# Fitting a helical minibinder to an antibiotic biosynthesis monooxygenase

This site asks a binder to solve two chemical problems at once. One part of the surface offers aromatic and aliphatic side chains, which shed water readily. Next to it lie strands and loops with acidic, basic and polar groups, which generally need a partner if they are to be covered. The target is an antibiotic biosynthesis monooxygenase from an Acidimicrobiia bacterium, and the binder is a 91-residue helical miniprotein.

Target sequence: MRTITVQATIRQDHLDRFLTASIANARASVATEPGCRRFDIFGDDTDPARVGFNEIYDDDGAVEAHGESAHFAAWFAATDGMADQLVWATCRSLDSTAKARRDATGERSEDPPSTGGMVVYQARISVRPEDTDGFIASVTEQAHAAAAAEQGLLRFDINQNLDLSTEFWLYRVHTDADAAGDHAAAPYTAAHLDRYGGYYSDGALEPISGPNIWPPDTGW

Starting binder: MSEEEEIKEEVEEIIEEILEIKEEILERIYELEYEVDDDEDWKKVREIYTELRDASFLLEFRSPKNKDEVKRQKKAFEKVLKELEDLEEEV

In silico complex, binder last:
């Protein structure tokens, strides 16, 4: 599994067009690329100019097929010059709490509908080399505890940058803001942050926390 | 060989050179992360990686169409390599 994770800061006068082009690219990717598992688009509660992507592919060949696609080329042409900043990584998946979302026919699972209520958290965490093993163990324990305790946790993915083993990208999806609040207040979240919270304030890239924009439900 | 095929091959050769520079930068970043004890120096090493990703943007998400585009991209990577070399002398 390969995850492409993106944070973009978009010029204010281009945001609506950027989102329109990005949704078209995401929809075509999921519909026409057999190796594209997910392409999630989300925003930030405090800065409407910030947009995030979380894209999941089967392998490196699937990533290459996406990059060679006509819908990806159209996205690049349509969005040229719109971003003030774009930060990304291609990651390996270390762990994911996600259940199967759709069967082989693409039919939706029994997941609850989430139209405009889902909340996303995406963070880049840079960890010193001597702390990487402990960080992985601690955040994995947190994710597993959250999956066991939280009905409103839809996804908790732990990703590691393929090019930089000390860099991690965390991705969580909650059914709504109350579910996100329950996670933030949980004792296993506190335990993880008591050990490694200093790395979350690493200043170089603010996490995104905000509404899911596309797809409209969890079962695609 | 057509002129278009000849240009494509020249662009691909420069892309290969860029990928070699990128791989060298990543390898040296990896080594430097283990050598630096100071948190401020460690943050400077991570800033080099951030600059590498900025230089990589168009190359990784769009094939350059002509030699001028790919040569400008190569210069961006060479600049990151120079900044890494300067940092290595500093730490």
């Amino acid at each position: 599994m390969r995850t492409i994770t993106v944070q973009a800061t978009i010029r204010q006068d281009h945001l609506d067009r950027f989102l329109t082009a990005s949704i078209a690219n995401a929809r075509a990717s999921v519909a026409t690329e057999p190796g594209c598992r997910r392409f999630d688009i989300f925003g930030d509660d405090t800065d409407p100019a910030r947009v995030g992507f979380n894209e999941i592919y089967d392998d490196d060949g699937a990533v290459e097929a996406h990059g060679e696609s006509a819908h990806f080329a159209a996205w690049f042409a349509a969005t040229d010059g719109m971003a003030d900043q774009l930060v990304w990584a291609t990651c390996r998946s270390l762990d994911s709490t996600a259940k199967a979302r759709r069967d082989a026919t693409g039919e939706r699972s029994e997941d609850p509908p989430s139209t405009g209520g889902m909340v996303v958290y995406q963070a880049r965490i840079s960890v010193r080399p001597e702390d990487t093993d402990g960080f992985i163990a601690s955040v994995t324990e947190q994710a597993h505890a959250a999956a066991a305790a939280e009905q409103g946790l839809l996804r908790f993915d732990i990703n590691q940058n393929l090019d930089l083993s000390t860099e991690f990208w965390l991705y969580r999806v909650h059914t709504d803001a109350d579910a996100a609040g329950d996670h933030a207040a949980a004792p296993y979240t506190a335990a993880h942050l008591d050990r490694y919270g200093g790395y979350y304030s690493d200043g170089a890239l603010e996490p995104i926390s905000g509404p899911n924009i596309w797809p409209p439900d969890t079962g695609w | 060989m057509s002129e278009e095929e000849e240009i494509k091959e020249e662009v691909e050769e420069i892309i290969e050179e860029i990928l070699e520079i990128k791989e060298e930068i990543l390898e040296r970043i990896y080594e430097l992360e283990y050598e630096v004890d100071d948190d401020e120096d460690w943050k400077k090493v991570r800033e080099i990686y951030t600059e590498l990703r900025d230089a990589s943007f168009l190359l990784e998400f769009r094939s350059p169409k002509n030699k001028d585009e790919v040569k400008r991209q190569k210069k961006a990577f060479e600049k990151v390599l120079k900044e890494l070399e300067d940092l290595e002398e500093e730490v």

Nothing here is measured: the structures are predictions, and every effect on binding is a computed judgement of the modelled interface.

The binder's first helix and the following loop lie against target loops around Pro129 and Asp163. Its second helix runs from target Arg128 across the strands to Phe72, Phe76 and Trp88. Each candidate makes one change to the running best, initially the starting binder.

## Phe61Tyr

Predicted binding is weaker with Phe61Tyr. Binder Phe61, in the second helix, rests against target Phe72 and Trp88, and tyrosine keeps those contacts. Its hydroxyl finds no hydrogen bond to the target, so the likely cost is an unpaired polar group in an aromatic patch.

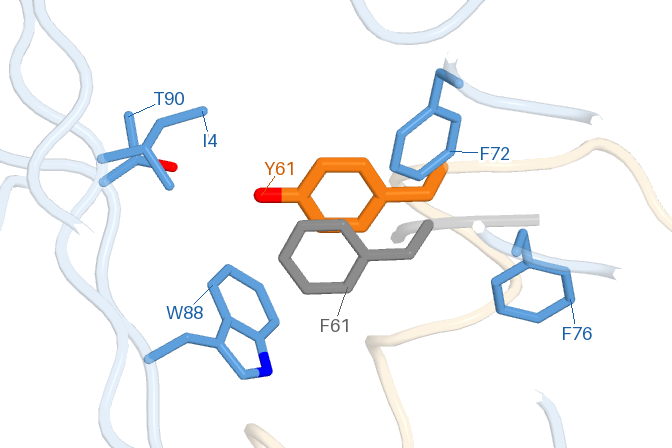
Phe61Tyr near target Phe72, Phe76 and Trp88, with the old side chain gray, the new one orange and target residues blue. Each close-up shows one of several predicted models, with close polar atoms joined by dashes; the text goes by what most predictions agree on, which may be fewer bonds.

## Leu26Phe

Leu26Phe is expected to reduce affinity sharply. In the binder's first helix, Leu26 lies against target Asp163. With phenylalanine, the model cannot place the binder reliably. The larger, rigid ring may not fit beside this loop, though there is no dependable structure to confirm that.

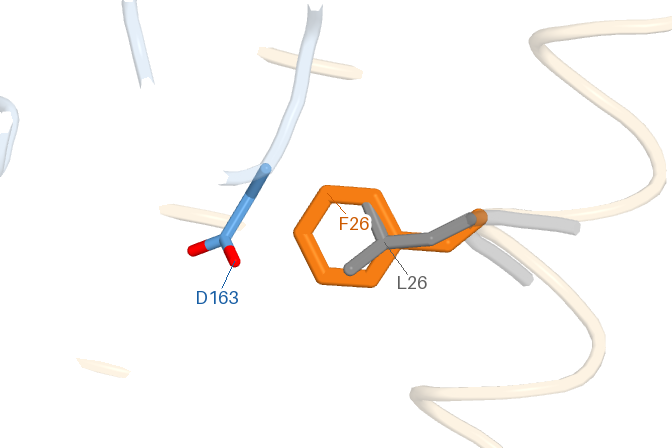
Leu26Phe beside target Asp163.

## Tyr49Trp

With Tyr49Trp, predicted affinity is much lower. Binder Tyr49, in the second helix, hydrogen-bonds to target Asn161 and leans on Asp163 and Leu164. The tryptophan candidate has no trustworthy binding mode. An indole is bulkier and holds its donor in a different place, so it plausibly disturbs both shape and hydrogen bonding.

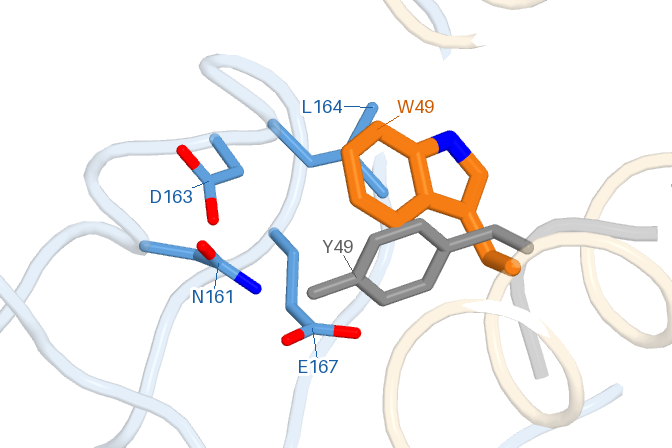
Tyr49Trp among target Asn161, Asp163, Leu164 and Glu167.

## Glu33Ser

The Glu33Ser candidate is inferior by the score. Glu33, in the binder's first helix, lies against target Thr166 and hydrogen-bonds to it, whereas serine only grazes Pro129. Contacts appear elsewhere, including binder Phe57 against target Trp75, without making up the difference. Serine is probably too short to serve as a partner for Thr166.

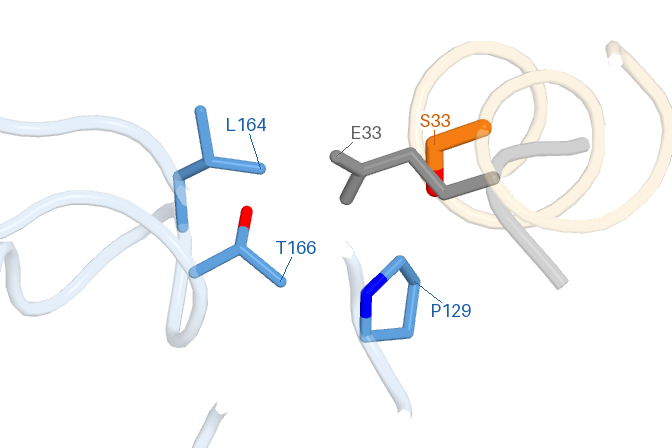
Glu33Ser with target Pro129, Leu164 and Thr166.

## Leu58Val

Leu58Val leaves predicted binding about the same. Both side chains, in the binder's second helix, just brush target Phe76, so there seems little to lose by shortening this one. The running best keeps leucine.

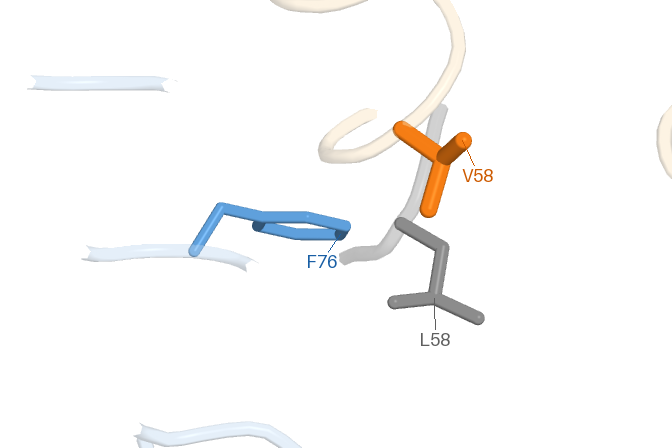
Leu58Val next to target Phe76.

## Tyr49Ser

Predicted affinity is lower for Tyr49Ser. Serine retains a hydroxyl but loses the hydrogen bond to target Asn161 and the packing against Asp163, keeping only a faint touch on Leu164. Binder Thr50 picks up contacts with target Val87 and Arg124, which do not compensate. The hydroxyl apparently needs the ring to carry it out to its partner.

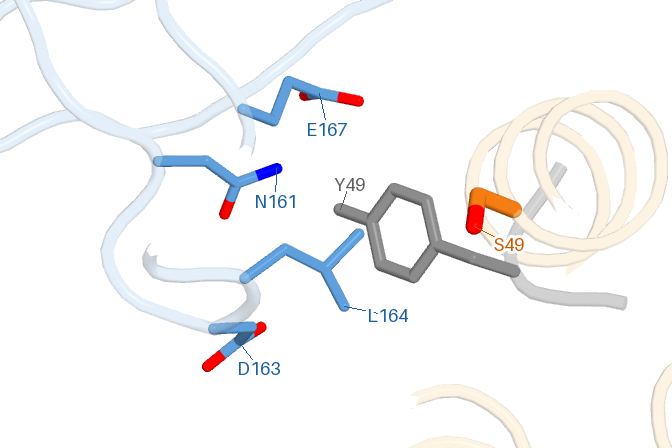
Tyr49Ser facing target Asn161, Asp163, Leu164 and Glu167.

## Leu26Asn

Changing binder Leu26 to asparagine makes predicted binding far weaker. A polar amide might seem a natural neighbour for target Asp163, yet no convincing complex emerges. Since a larger hydrophobe and a polar residue of similar size both fare badly, leucine's shape and nonpolar character probably matter together, perhaps also for packing the binder's own helices.

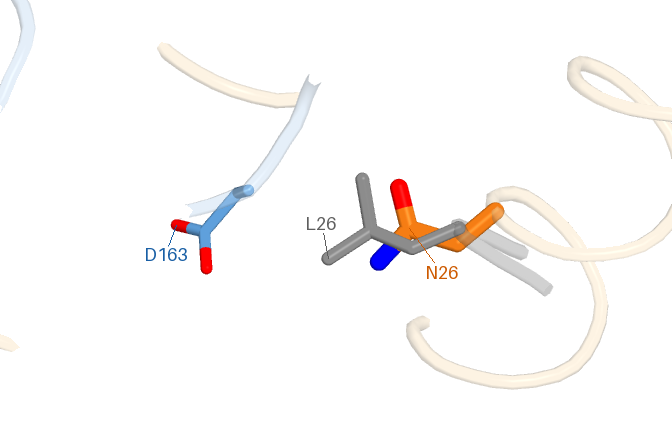
Leu26Asn alongside target Asp163.

## Tyr49Phe

Tyr49Phe is expected to reduce affinity. The binder's ring still sits against target Asn161, Asp163 and Leu164, but the hydrogen bond to Asn161 goes with the hydroxyl. Taken with serine and tryptophan, this suggests that the position needs both a ring of the right size and a polar tip.

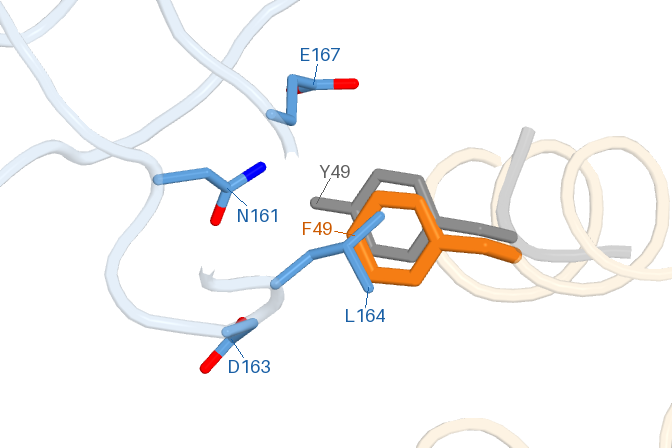
Tyr49Phe against target Asn161, Asp163 and Leu164, with Glu167 also drawn.

## Asp54Ser

Predicted affinity is essentially unchanged by Asp54Ser. In the binder's second helix, Asp54 makes only glancing contact with target Leu86, and serine skims Leu86 and Trp88. Elsewhere, binder Thr50 gains a hydrogen bond to target Arg124, while binder Lys22 loses its salt bridge to Asp163. These shifts may offset one another, and the change is not kept.

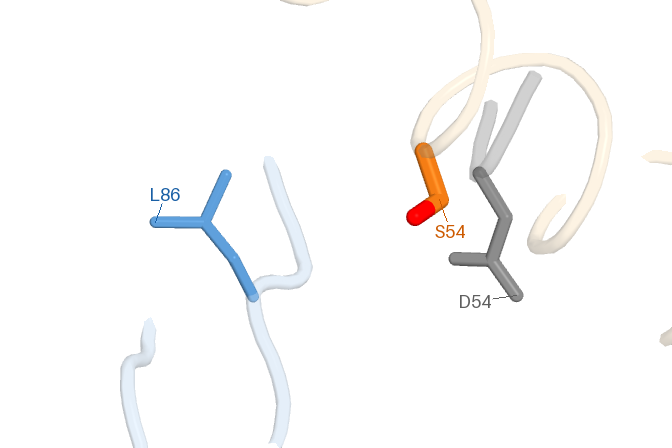
Asp54Ser near target Leu86.

## Lys22Met

Lys22Met gives weaker predicted binding. Methionine is long like lysine but uncharged, so the salt bridge from the binder's first helix to target Asp163 disappears with no lasting contact in its place. Positive charge probably suits this acidic loop. However, the Asp54Ser candidate loses the same bridge at no net cost, so the bridge may not be the whole explanation.

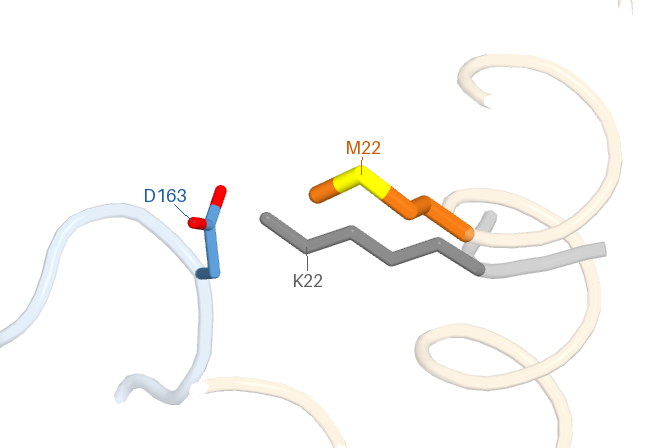
Lys22Met with target Asp163.

## Ala55Pro

Ala55Pro is superior by the score and becomes the running best. Neither residue at this position in the binder's second helix holds a contact with the target. Elsewhere, binder Lys43 gains a salt bridge to target Asp202, binder Tyr49 a hydrogen bond to Asp163, and binder Arg53 a backbone hydrogen bond with Trp88. That last bond also appears in inferior candidates, so it is unlikely to explain the gain alone. Proline often bends a helix and might adjust how this one lies, but the contacts do not establish a cause.

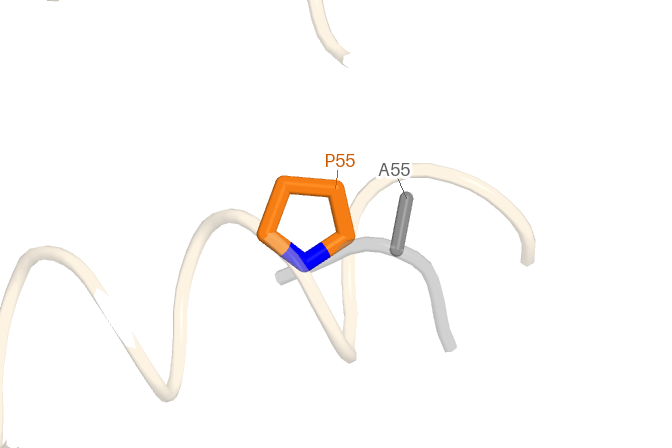
Ala55Pro, with no target residue close enough to be drawn.

## Glu60Ala

On the Pro55 background, Glu60Ala lowers predicted affinity. Binder Glu60, in the second helix, only lightly touches target Val63, Trp88 and Thr90, and alanine makes no persistent contact. Even so, the binder shifts on the target. Its Arg46 and Tyr49 lose hydrogen bonds to target Ser126 and Asn161, while its Glu47 and Thr50 engage Arg124. The penalty may come from this repositioning, which Glu60's sparse contacts do not readily explain.

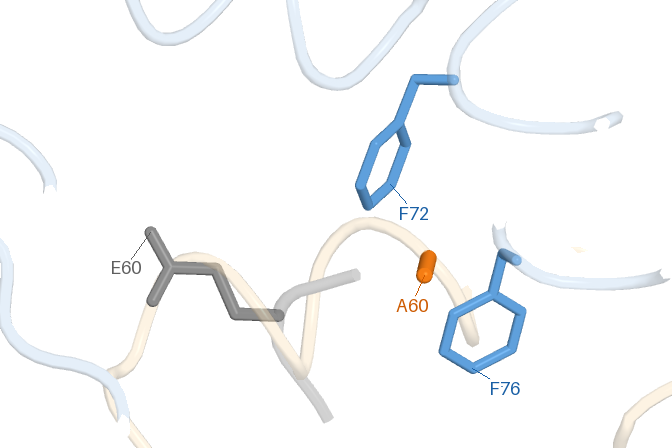
Glu60Ala with target Phe72 and Phe76, the old binder laid onto the new pose.

## Trp42Gln

Predicted binding is much weaker after Trp42Gln. Early in the binder's second helix, Trp42 spreads across target Ser126, Val127, Arg128 and Tyr199. With glutamine, the model finds no reliable arrangement for the complex. A flexible amide cannot supply the indole's broad, flat surface, which probably anchors this end of the interface.

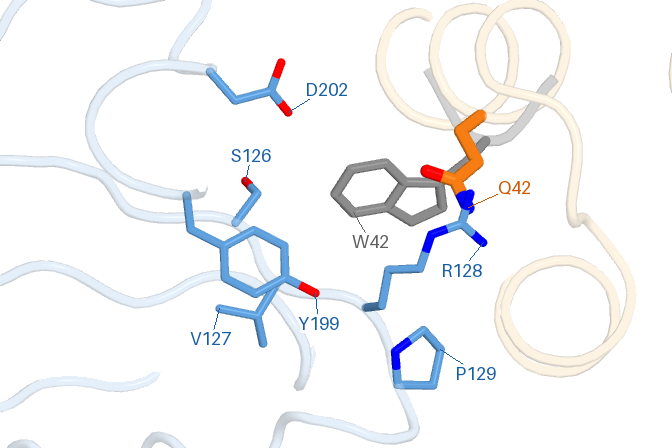
Trp42Gln laid onto the earlier design's pose, near target Ser126, Val127, Arg128, Pro129 and Tyr199.

## Arg62Asn

Arg62Asn is expected to enhance affinity and is carried forward alongside Pro55. In the loop after the binder's second helix, both arginine and asparagine rest against target Phe76, while binder Tyr49 loses its hydrogen bond to Asp163. The contacts therefore do not account for the improvement. A short, neutral side chain may be easier to accommodate beside the ring, or asparagine may suit the turn.

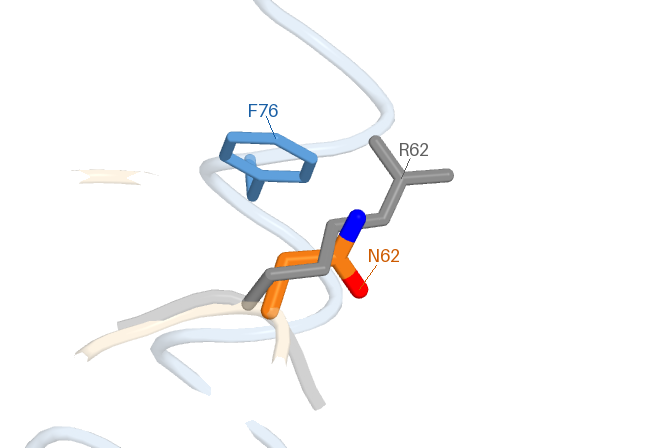
Arg62Asn beside target Phe76.

## Thr50Asp

Predicted affinity is higher with Thr50Asp, which joins the running best. Thr50, in the binder's second helix, has no stable target contact in the preceding design, whereas aspartate forms a salt bridge with Arg124 on a target strand. Binder Tyr49 also regains its hydrogen bond to Asp163, and binder Trp42 gains packing against Tyr199. The new charge pair is the likeliest source of the gain, apparently outweighing any repulsion from nearby target Glu167.

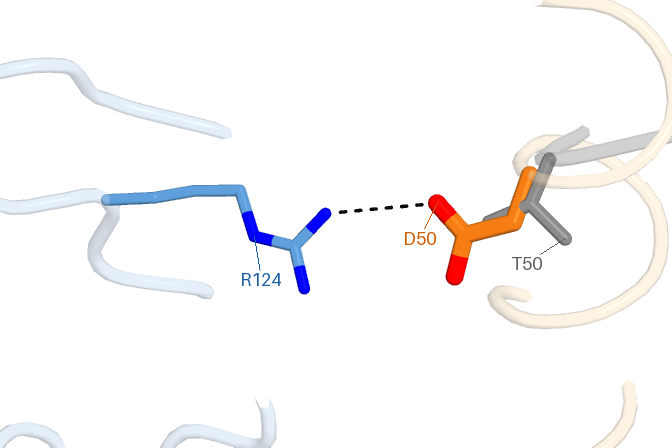
Thr50Asp facing target Arg124.

## What this target wants from a binder

The best design combines Ala55Pro, Arg62Asn and Thr50Asp. Its predicted binding is far stronger than that of the starting binder, and its interface is modelled with confidence.

Final binder: MSEEEEIKEEVEEIIEEILEIKEEILERIYELEYEVDDDEDWKKVREIYDELRDPSFLLEFNSPKNKDEVKRQKKAFEKVLKELEDLEEEV

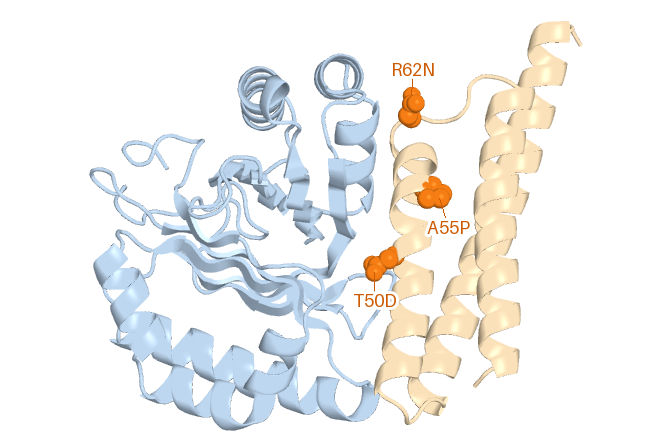
The whole final complex, with the target pale blue, the binder pale orange and side chains that differ from the start as orange spheres.

The predictions favor three especially sensitive binder residues: tryptophan at 42 across the target's Ser126 to Arg128 stretch, leucine at 26 against Asp163, and tyrosine at 49 reaching Asn161. They also favor an unsubstituted phenyl ring at 61 against target Phe72 and Trp88. Binder Phe57 covers target Phe76 and Trp88 nearby, though it is never varied.

Around this packing, the models prefer polar side chains that reach a partner: binder Lys22 for target Asp163, Glu33 for Thr166, and Asp50 for Arg124. Pro55, Glu60 and Asn62 are favored for less clear reasons, while positions 54 and 58 tolerate the smaller residues tried.

The predictions argue against extra bulk at 26 or 49, added polarity at 26 or 61, losing the indole at 42 or the hydroxyl at 49, and trimming Glu33 or Glu60.